Client: The target is the ribonuclease P protein component from the Terrabacteria group: MQRHLRLRRQEDFASLRAHGQVWRHRLLILSVLPNGLPHNRYGFVTSKQLGHAVVRNRVRRLLREAVRGADPYLLPGHDMVFVARRTIASQPFAVVDEAVTSSLQRSGLWIEGQTS

The starting binder is this nanobody: QVQLQESGGGLVQAGGSLRLSCAASGISIKNNALAWYRQTPGKQRERIAIINNQNNTSYVDSVKGRFTISRDDAKNTMYLQMNSLIPEDTAVYYCNLMKIVNRRRDDFWGRGTQVTVSS

This is the structural model for those sequences.
């Protein structure tokens, strides 16, 4: 994922926690806040409750890959954080991708029109 | 055969307002995302506002609070209301329709309309 698409500052994460609109999924929580930039920025949060570092790193990698594939089809100008829930820990990519996609669609960020 | 036609551009004094329209023919805007871009000579065209088929919008900071994108699917037309104009808003404004099918994106563009903001 390109560097300018990453949330890095603690204050940006804090702003999302304080003011972001939230969509909950069985596998993850999505928080969204407008940012005023010509592009989106993404953060991925994995806690020790998911398991050891190997598990957390895998989940983070899967979330990044799913979001990278979705980015061209999203409304720009939003900061987003995906918080992994314990239920995501052992899921295959296809399941993670569906959770990310459905959460983004529910948030109204998808630019593609209605499916058939 | 798809055509997008901008109108409503012109000369306006700083602090003034303009309303741009983009009328589509040969394609329905319903179910498609729409955007306004602007371009000054020697610079890349920049997207300043976008609206999806659910009326969710996004703006760059330079126009936020001053510009409003909207759509009227029944009239097959998109609008840009531009208020509190400043000389830096001087540009050619283009409308854009994004048709996405099976994760393939086709963009359609208007010919542009000049907006000039004098001090």

Consultant: Every structure and outcome here is a computed prediction, with no laboratory measurement behind it.

Client: Numbering sequentially along each chain, are the binder replacements Asn52 to Leu and Ser58 to Tyr likely to make it stickier?

Consultant: No, likely far less sticky, so the starting design remains the incumbent, our best so far. Both residues sit in CDR2 and hydrogen-bond to the target's backbone, Asn52 at Gly108 and Trp110, Ser58 at Pro76. Leucine's side chain cannot make such bonds, and tyrosine is much longer than serine. Either could be responsible, and the variant has no reliable placement.

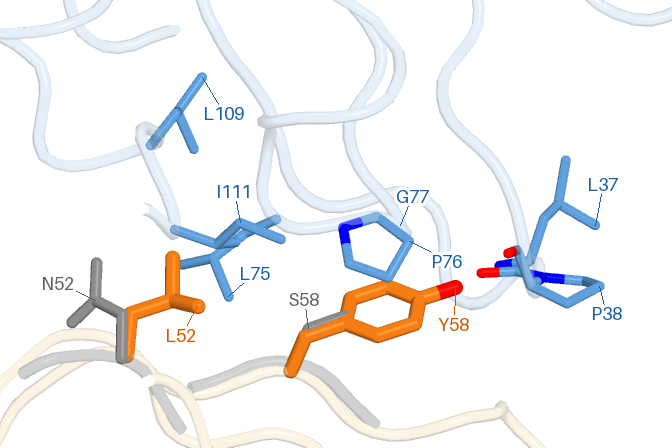
Asn52 to Leu and Ser58 to Tyr overlaid on the incumbent's pose, with old side chains gray, new ones orange, and target residues including Leu75, Pro76 and Ile111 blue. The close-ups each come from a single predicted structure, whose polar contacts are dashed; a bond that most other predictions lack is treated as absent in the text.

Client: Suppose Ile100 to Thr and Arg105 to Asp were present. Would the binder be poorer?

Consultant: Yes, far poorer in the prediction. In CDR3, Ile100 rests against the target's Tyr73, Ile111 and Glu112, while Arg105 only grazes its Pro72. The variant cannot be placed dependably. Lost hydrophobic surface or added negative charge might explain that.

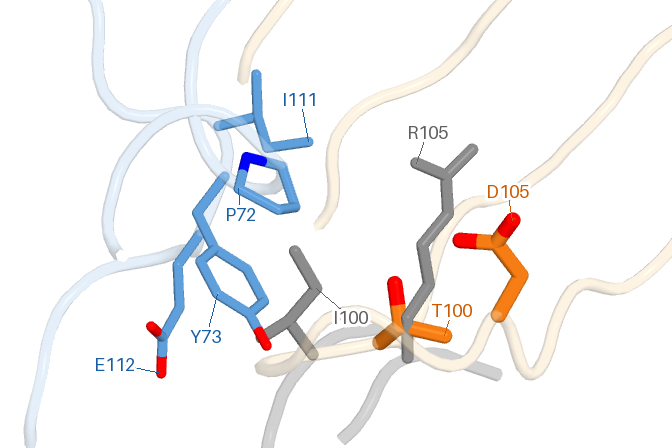
Ile100 to Thr and Arg105 to Asp overlaid on the incumbent's pose, near target Pro72, Tyr73 and Ile111.

Client: Do Ile50 to Val and Arg103 to Trp make a better or a worse binder?

Consultant: A far worse one, as modelled, with its position uncertain. CDR2's Ile50 covers target Leu75, Pro76 and Ile111, and valine may fall short. CDR3's Arg103 lies against target Tyr73 and bonds to it through its own backbone, which bulky tryptophan might displace.

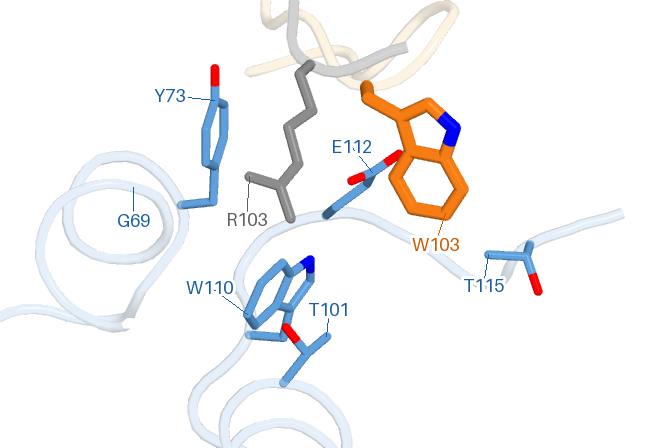
Arg103 to Trp overlaid on the incumbent's pose, near target Tyr73, Trp110 and Glu112.

Client: If Ile100 to Phe were adopted alone, would it be worth keeping?

Consultant: No, predicted binding declines, and no trustworthy arrangement emerges. Phenylalanine is still hydrophobic, so in this design its ring may fit less easily against target Tyr73 and Ile111.

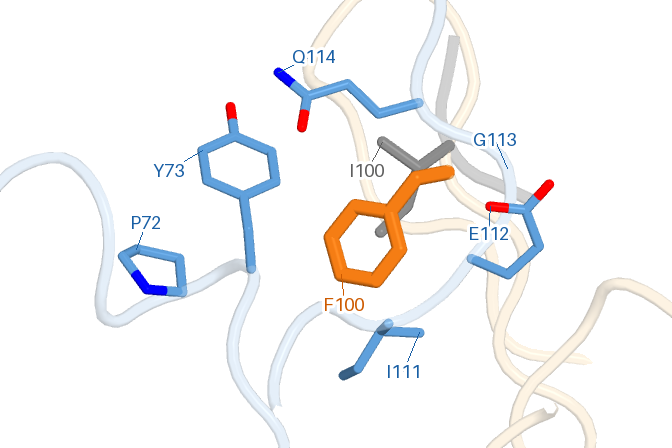
Ile100 to Phe beside target Tyr73, Ile111 and Glu112.

Client: Are Asn31 to Ile and Arg103 to Val likely to make it stickier?

Consultant: No, likely much less sticky, with no clear docking. CDR1's Asn31 has no stable target contact, so suspicion falls on losing Arg103's long side chain against target Tyr73, though this round cannot separate the two.

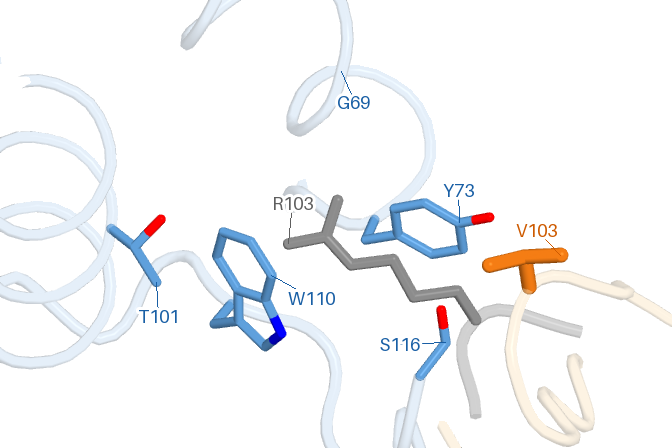
Arg103 to Val near target Tyr73 and Trp110.

Client: Suppose Asn56 to Ser were present. Would binding be poorer?

Consultant: Yes, it is expected to be, and the placement becomes unreliable. CDR2's Asn56 hydrogen-bonds to the backbone of target Gly108. Serine is polar too, but may be too short to reach.

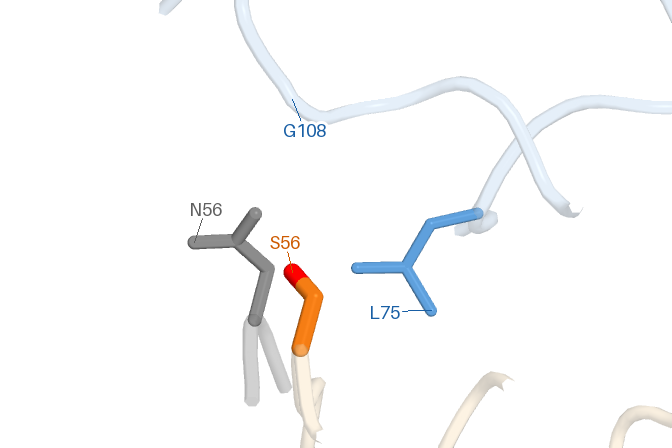
Asn56 to Ser beside target Leu75 and Gly108.

Client: Do Asn53 to Phe and Met98 to Ile give a better or a worse binder?

Consultant: A better one by prediction, and it replaces the starting design as incumbent. In CDR2, Asn53 meets only target Gly113, whereas phenylalanine spreads across Trp110, Ile111, Glu112 and Gly113. CDR3's position 98 just brushes target Ile111 either way. The broad ring is the likelier cause, but is not tested alone.

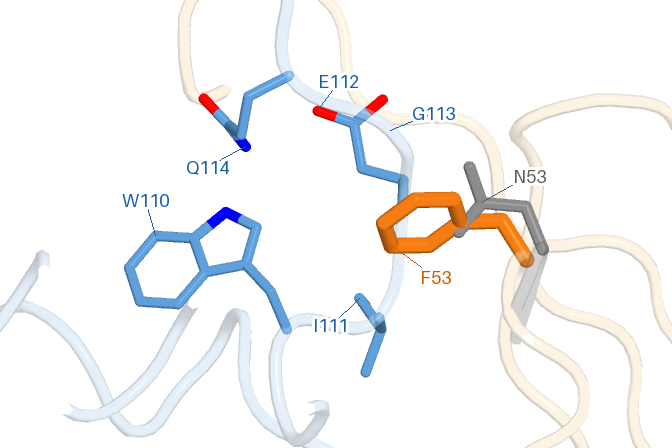
Asn53 to Phe along target Trp110 through Gln114.

Client: Would Thr57 to Val with Ile100 to Phe be worth keeping?

Consultant: Yes, computed binding improves, and both join the incumbent. CDR2's position 57 still skims target Leu75 and His78, and position 100 still meets target Tyr73, Ile111 and Glu112, so the contacts do not explain the gain. Since Phe100 hurts the starting design, its value may depend on the replacements accompanying it.

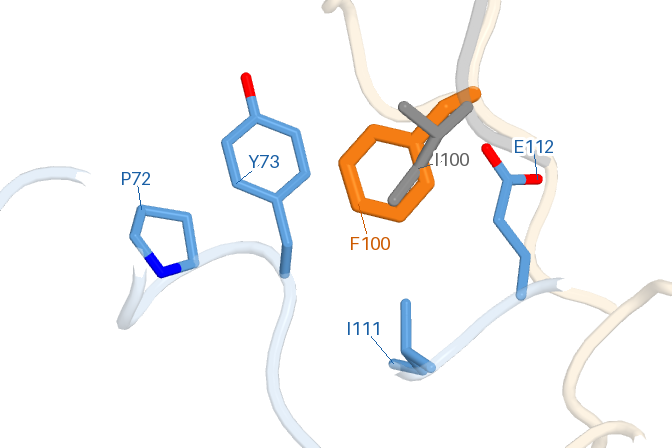
Ile100 to Phe beside target Pro72, Tyr73, Ile111 and Glu112.

Client: Are Phe53 to Asn and Lys99 to Leu likely to make the binder stickier?

Consultant: No, likely less sticky. Phe53 now covers target Ile111, Glu112 and Gly113, and asparagine retains only Glu112. Leu99 loses the lysine's faint touch on that glutamate, and a backbone hydrogen bond between binder Asn31 and target Gly113 disappears. This is consistent with the ring mattering.

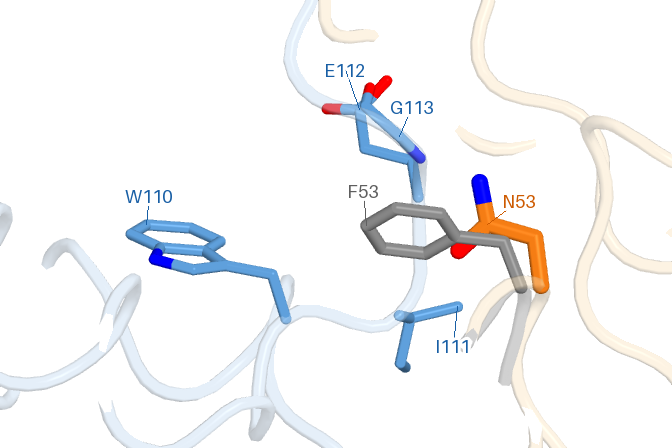
Phe53 to Asn along target Trp110 through Gly113.

Client: Suppose Asn52 to Gln and Phe53 to Tyr were present. Would the binder be poorer?

Consultant: Yes, far poorer as modelled, with no convincing placement. Glutamine keeps the amide but extends it by one carbon, possibly misaligning the bonds to target Gly108 and Trp110. Tyrosine's added hydroxyl could also disturb the ring's packing.

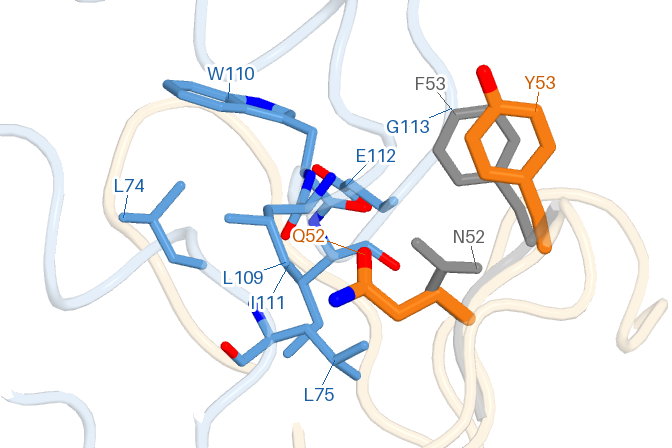
Asn52 to Gln and Phe53 to Tyr overlaid on the incumbent's pose, near target Trp110 through Gly113.

Client: Does Asn52 to Phe alone make it better or worse?

Consultant: Far worse in the prediction, again without a reliable fit. The ring cannot supply asparagine's hydrogen bonds to the target backbone and may crowd target Ile111. Together with the leucine and glutamine rounds, this suggests that both length and polarity matter here.

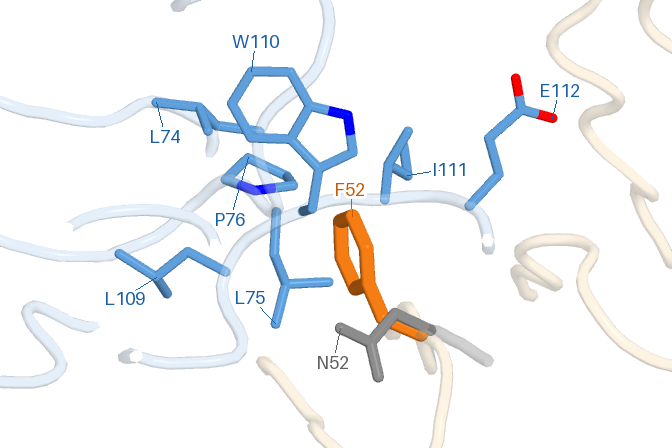
Asn52 to Phe overlaid on the incumbent's pose, near target Leu75, Trp110 and Ile111.

Client: If Asn56 to His and Phe100 to Ile were adopted, would they be worth keeping?

Consultant: No, predicted binding declines. Histidine keeps the bond to target Gly108 and adds packing there, while isoleucine meets the same target residues as phenylalanine. The contacts leave this result unexplained.

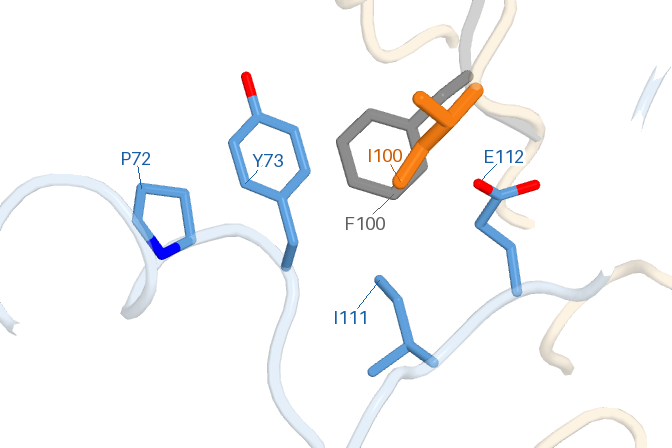
Phe100 to Ile beside target Tyr73, Ile111 and Glu112.

Client: Are Asn55 to Ser and Asp106 to Asn likely to make it stickier?

Consultant: Yes, likely stickier, and both enter the incumbent. Neither CDR2's position 55 nor CDR3's position 106 holds a lasting target contact before or after. An indirect effect of loop shape or reduced negative charge is possible, but speculative.

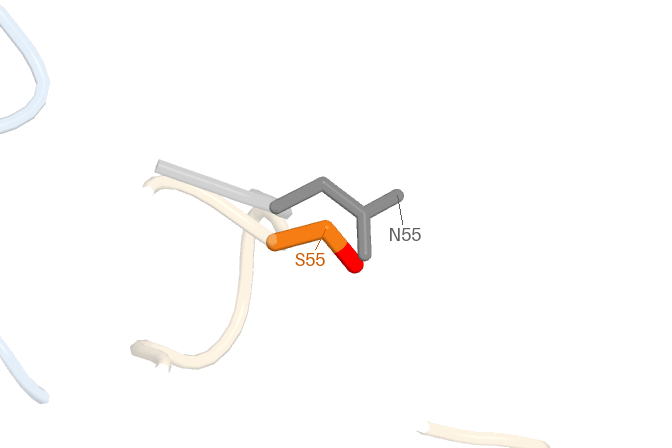
Asn55 to Ser, with no target residue near enough to draw.

Client: Suppose Ala33 to Ser were present. Would the binder be poorer?

Consultant: No, it is predicted to be better and becomes the incumbent. In CDR1, alanine simply leans on target Ile111, whereas serine's hydroxyl hydrogen-bonds to that residue's backbone, plausibly driving the gain with little added bulk. Binder Arg103 also gains packing and a salt bridge with target Glu112, and binder Asn56 settles against target Gly108. Two bonds from the binder's backbone are lost, Asn31's to target Gly113 and Phe100's to target Glu112.

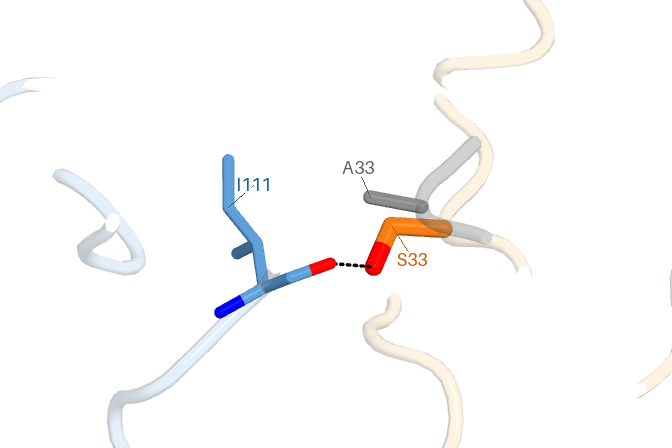
Ala33 to Ser beside target Ile111.

Client: Do Phe53 to Asn and Phe100 to Val make a better or a worse binder?

Consultant: A far worse one, as computed. Asn53 hardly reaches target Gly113, though Val100 keeps the ring's partners. Binder Arg103 loses its hold on target Glu112, and binder Asn56 its packing on target Gly108. Shrinking both rings probably loosens the surrounding interface.

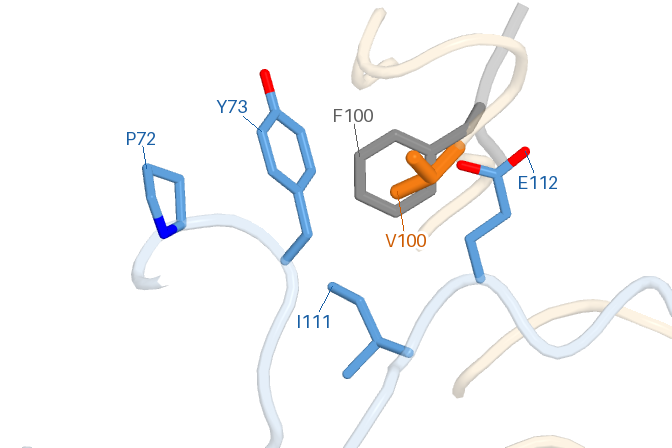
Phe100 to Val beside target Tyr73, Ile111 and Glu112.

Client: Would Phe53 to Leu with Arg103 to Asn be worth keeping?

Consultant: No, expected binding falls sharply. Leucine reaches only target Gly113, suggesting that hydrophobicity alone cannot replace the ring. Asn103 keeps the backbone bond to target Tyr73 but loses the packing on Tyr73 and Glu112. Being neutral, it also forfeits the salt bridge.

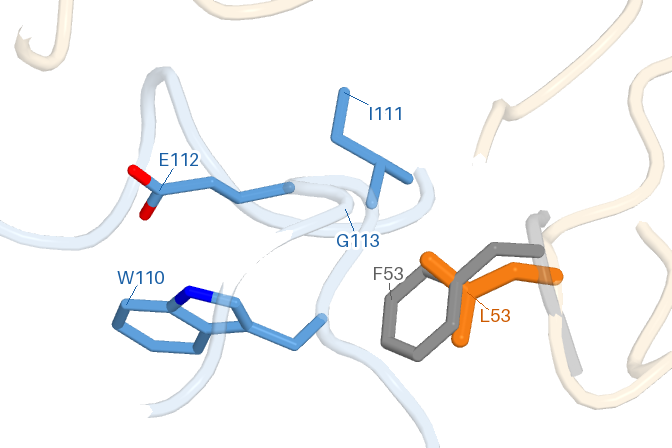
Phe53 to Leu along target Trp110 through Gly113.

Client: Which design is best overall?

Consultant: The incumbent carrying Ala33 to Ser, Asn53 to Phe, Asn55 to Ser, Thr57 to Val, Met98 to Ile, Ile100 to Phe and Asp106 to Asn. Its interface is confidently modelled, and predicted binding is far better than at the start.

Its sequence is: QVQLQESGGGLVQAGGSLRLSCAASGISIKNNSLAWYRQTPGKQRERIAIINFQSNVSYVDSVKGRFTISRDDAKNTMYLQMNSLIPEDTAVYYCNLIKFVNRRRNDFWGRGTQVTVSS

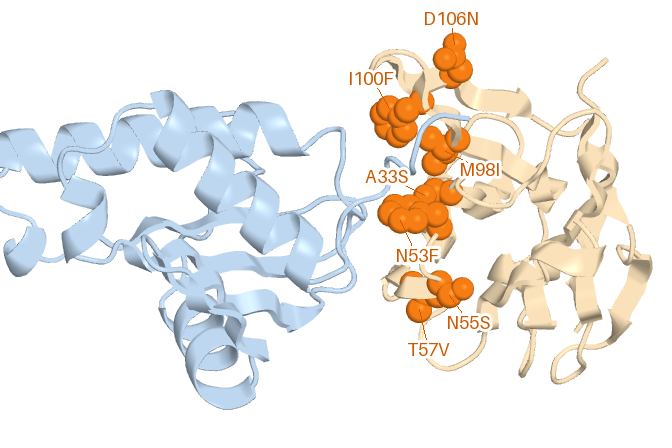
The final complex, with the target pale blue, the binder pale orange and the changed side chains as orange spheres.

Client: What does this target want from a binder?

Consultant: The predictions favor compact polar side chains that bond to its exposed backbone: binder Ser33 with target Ile111, Asn52 with target Gly108 and Trp110, Asn56 with target Gly108, and Ser58 with target Pro76.

Around these they favor hydrophobic cover: Ile50 over target Leu75 and Pro76, Phe53 along target Ile111 through Gly113, and, in the later designs, Phe100 against target Tyr73 and Ile111. Long, positive Arg103 suits the target's Tyr73 and Glu112.

They disfavor enlarging Asn52 or shortening Asn56. On the less certain evidence of paired replacements, they also argue against shrinking the rings at 53 and 100 or giving up Arg103.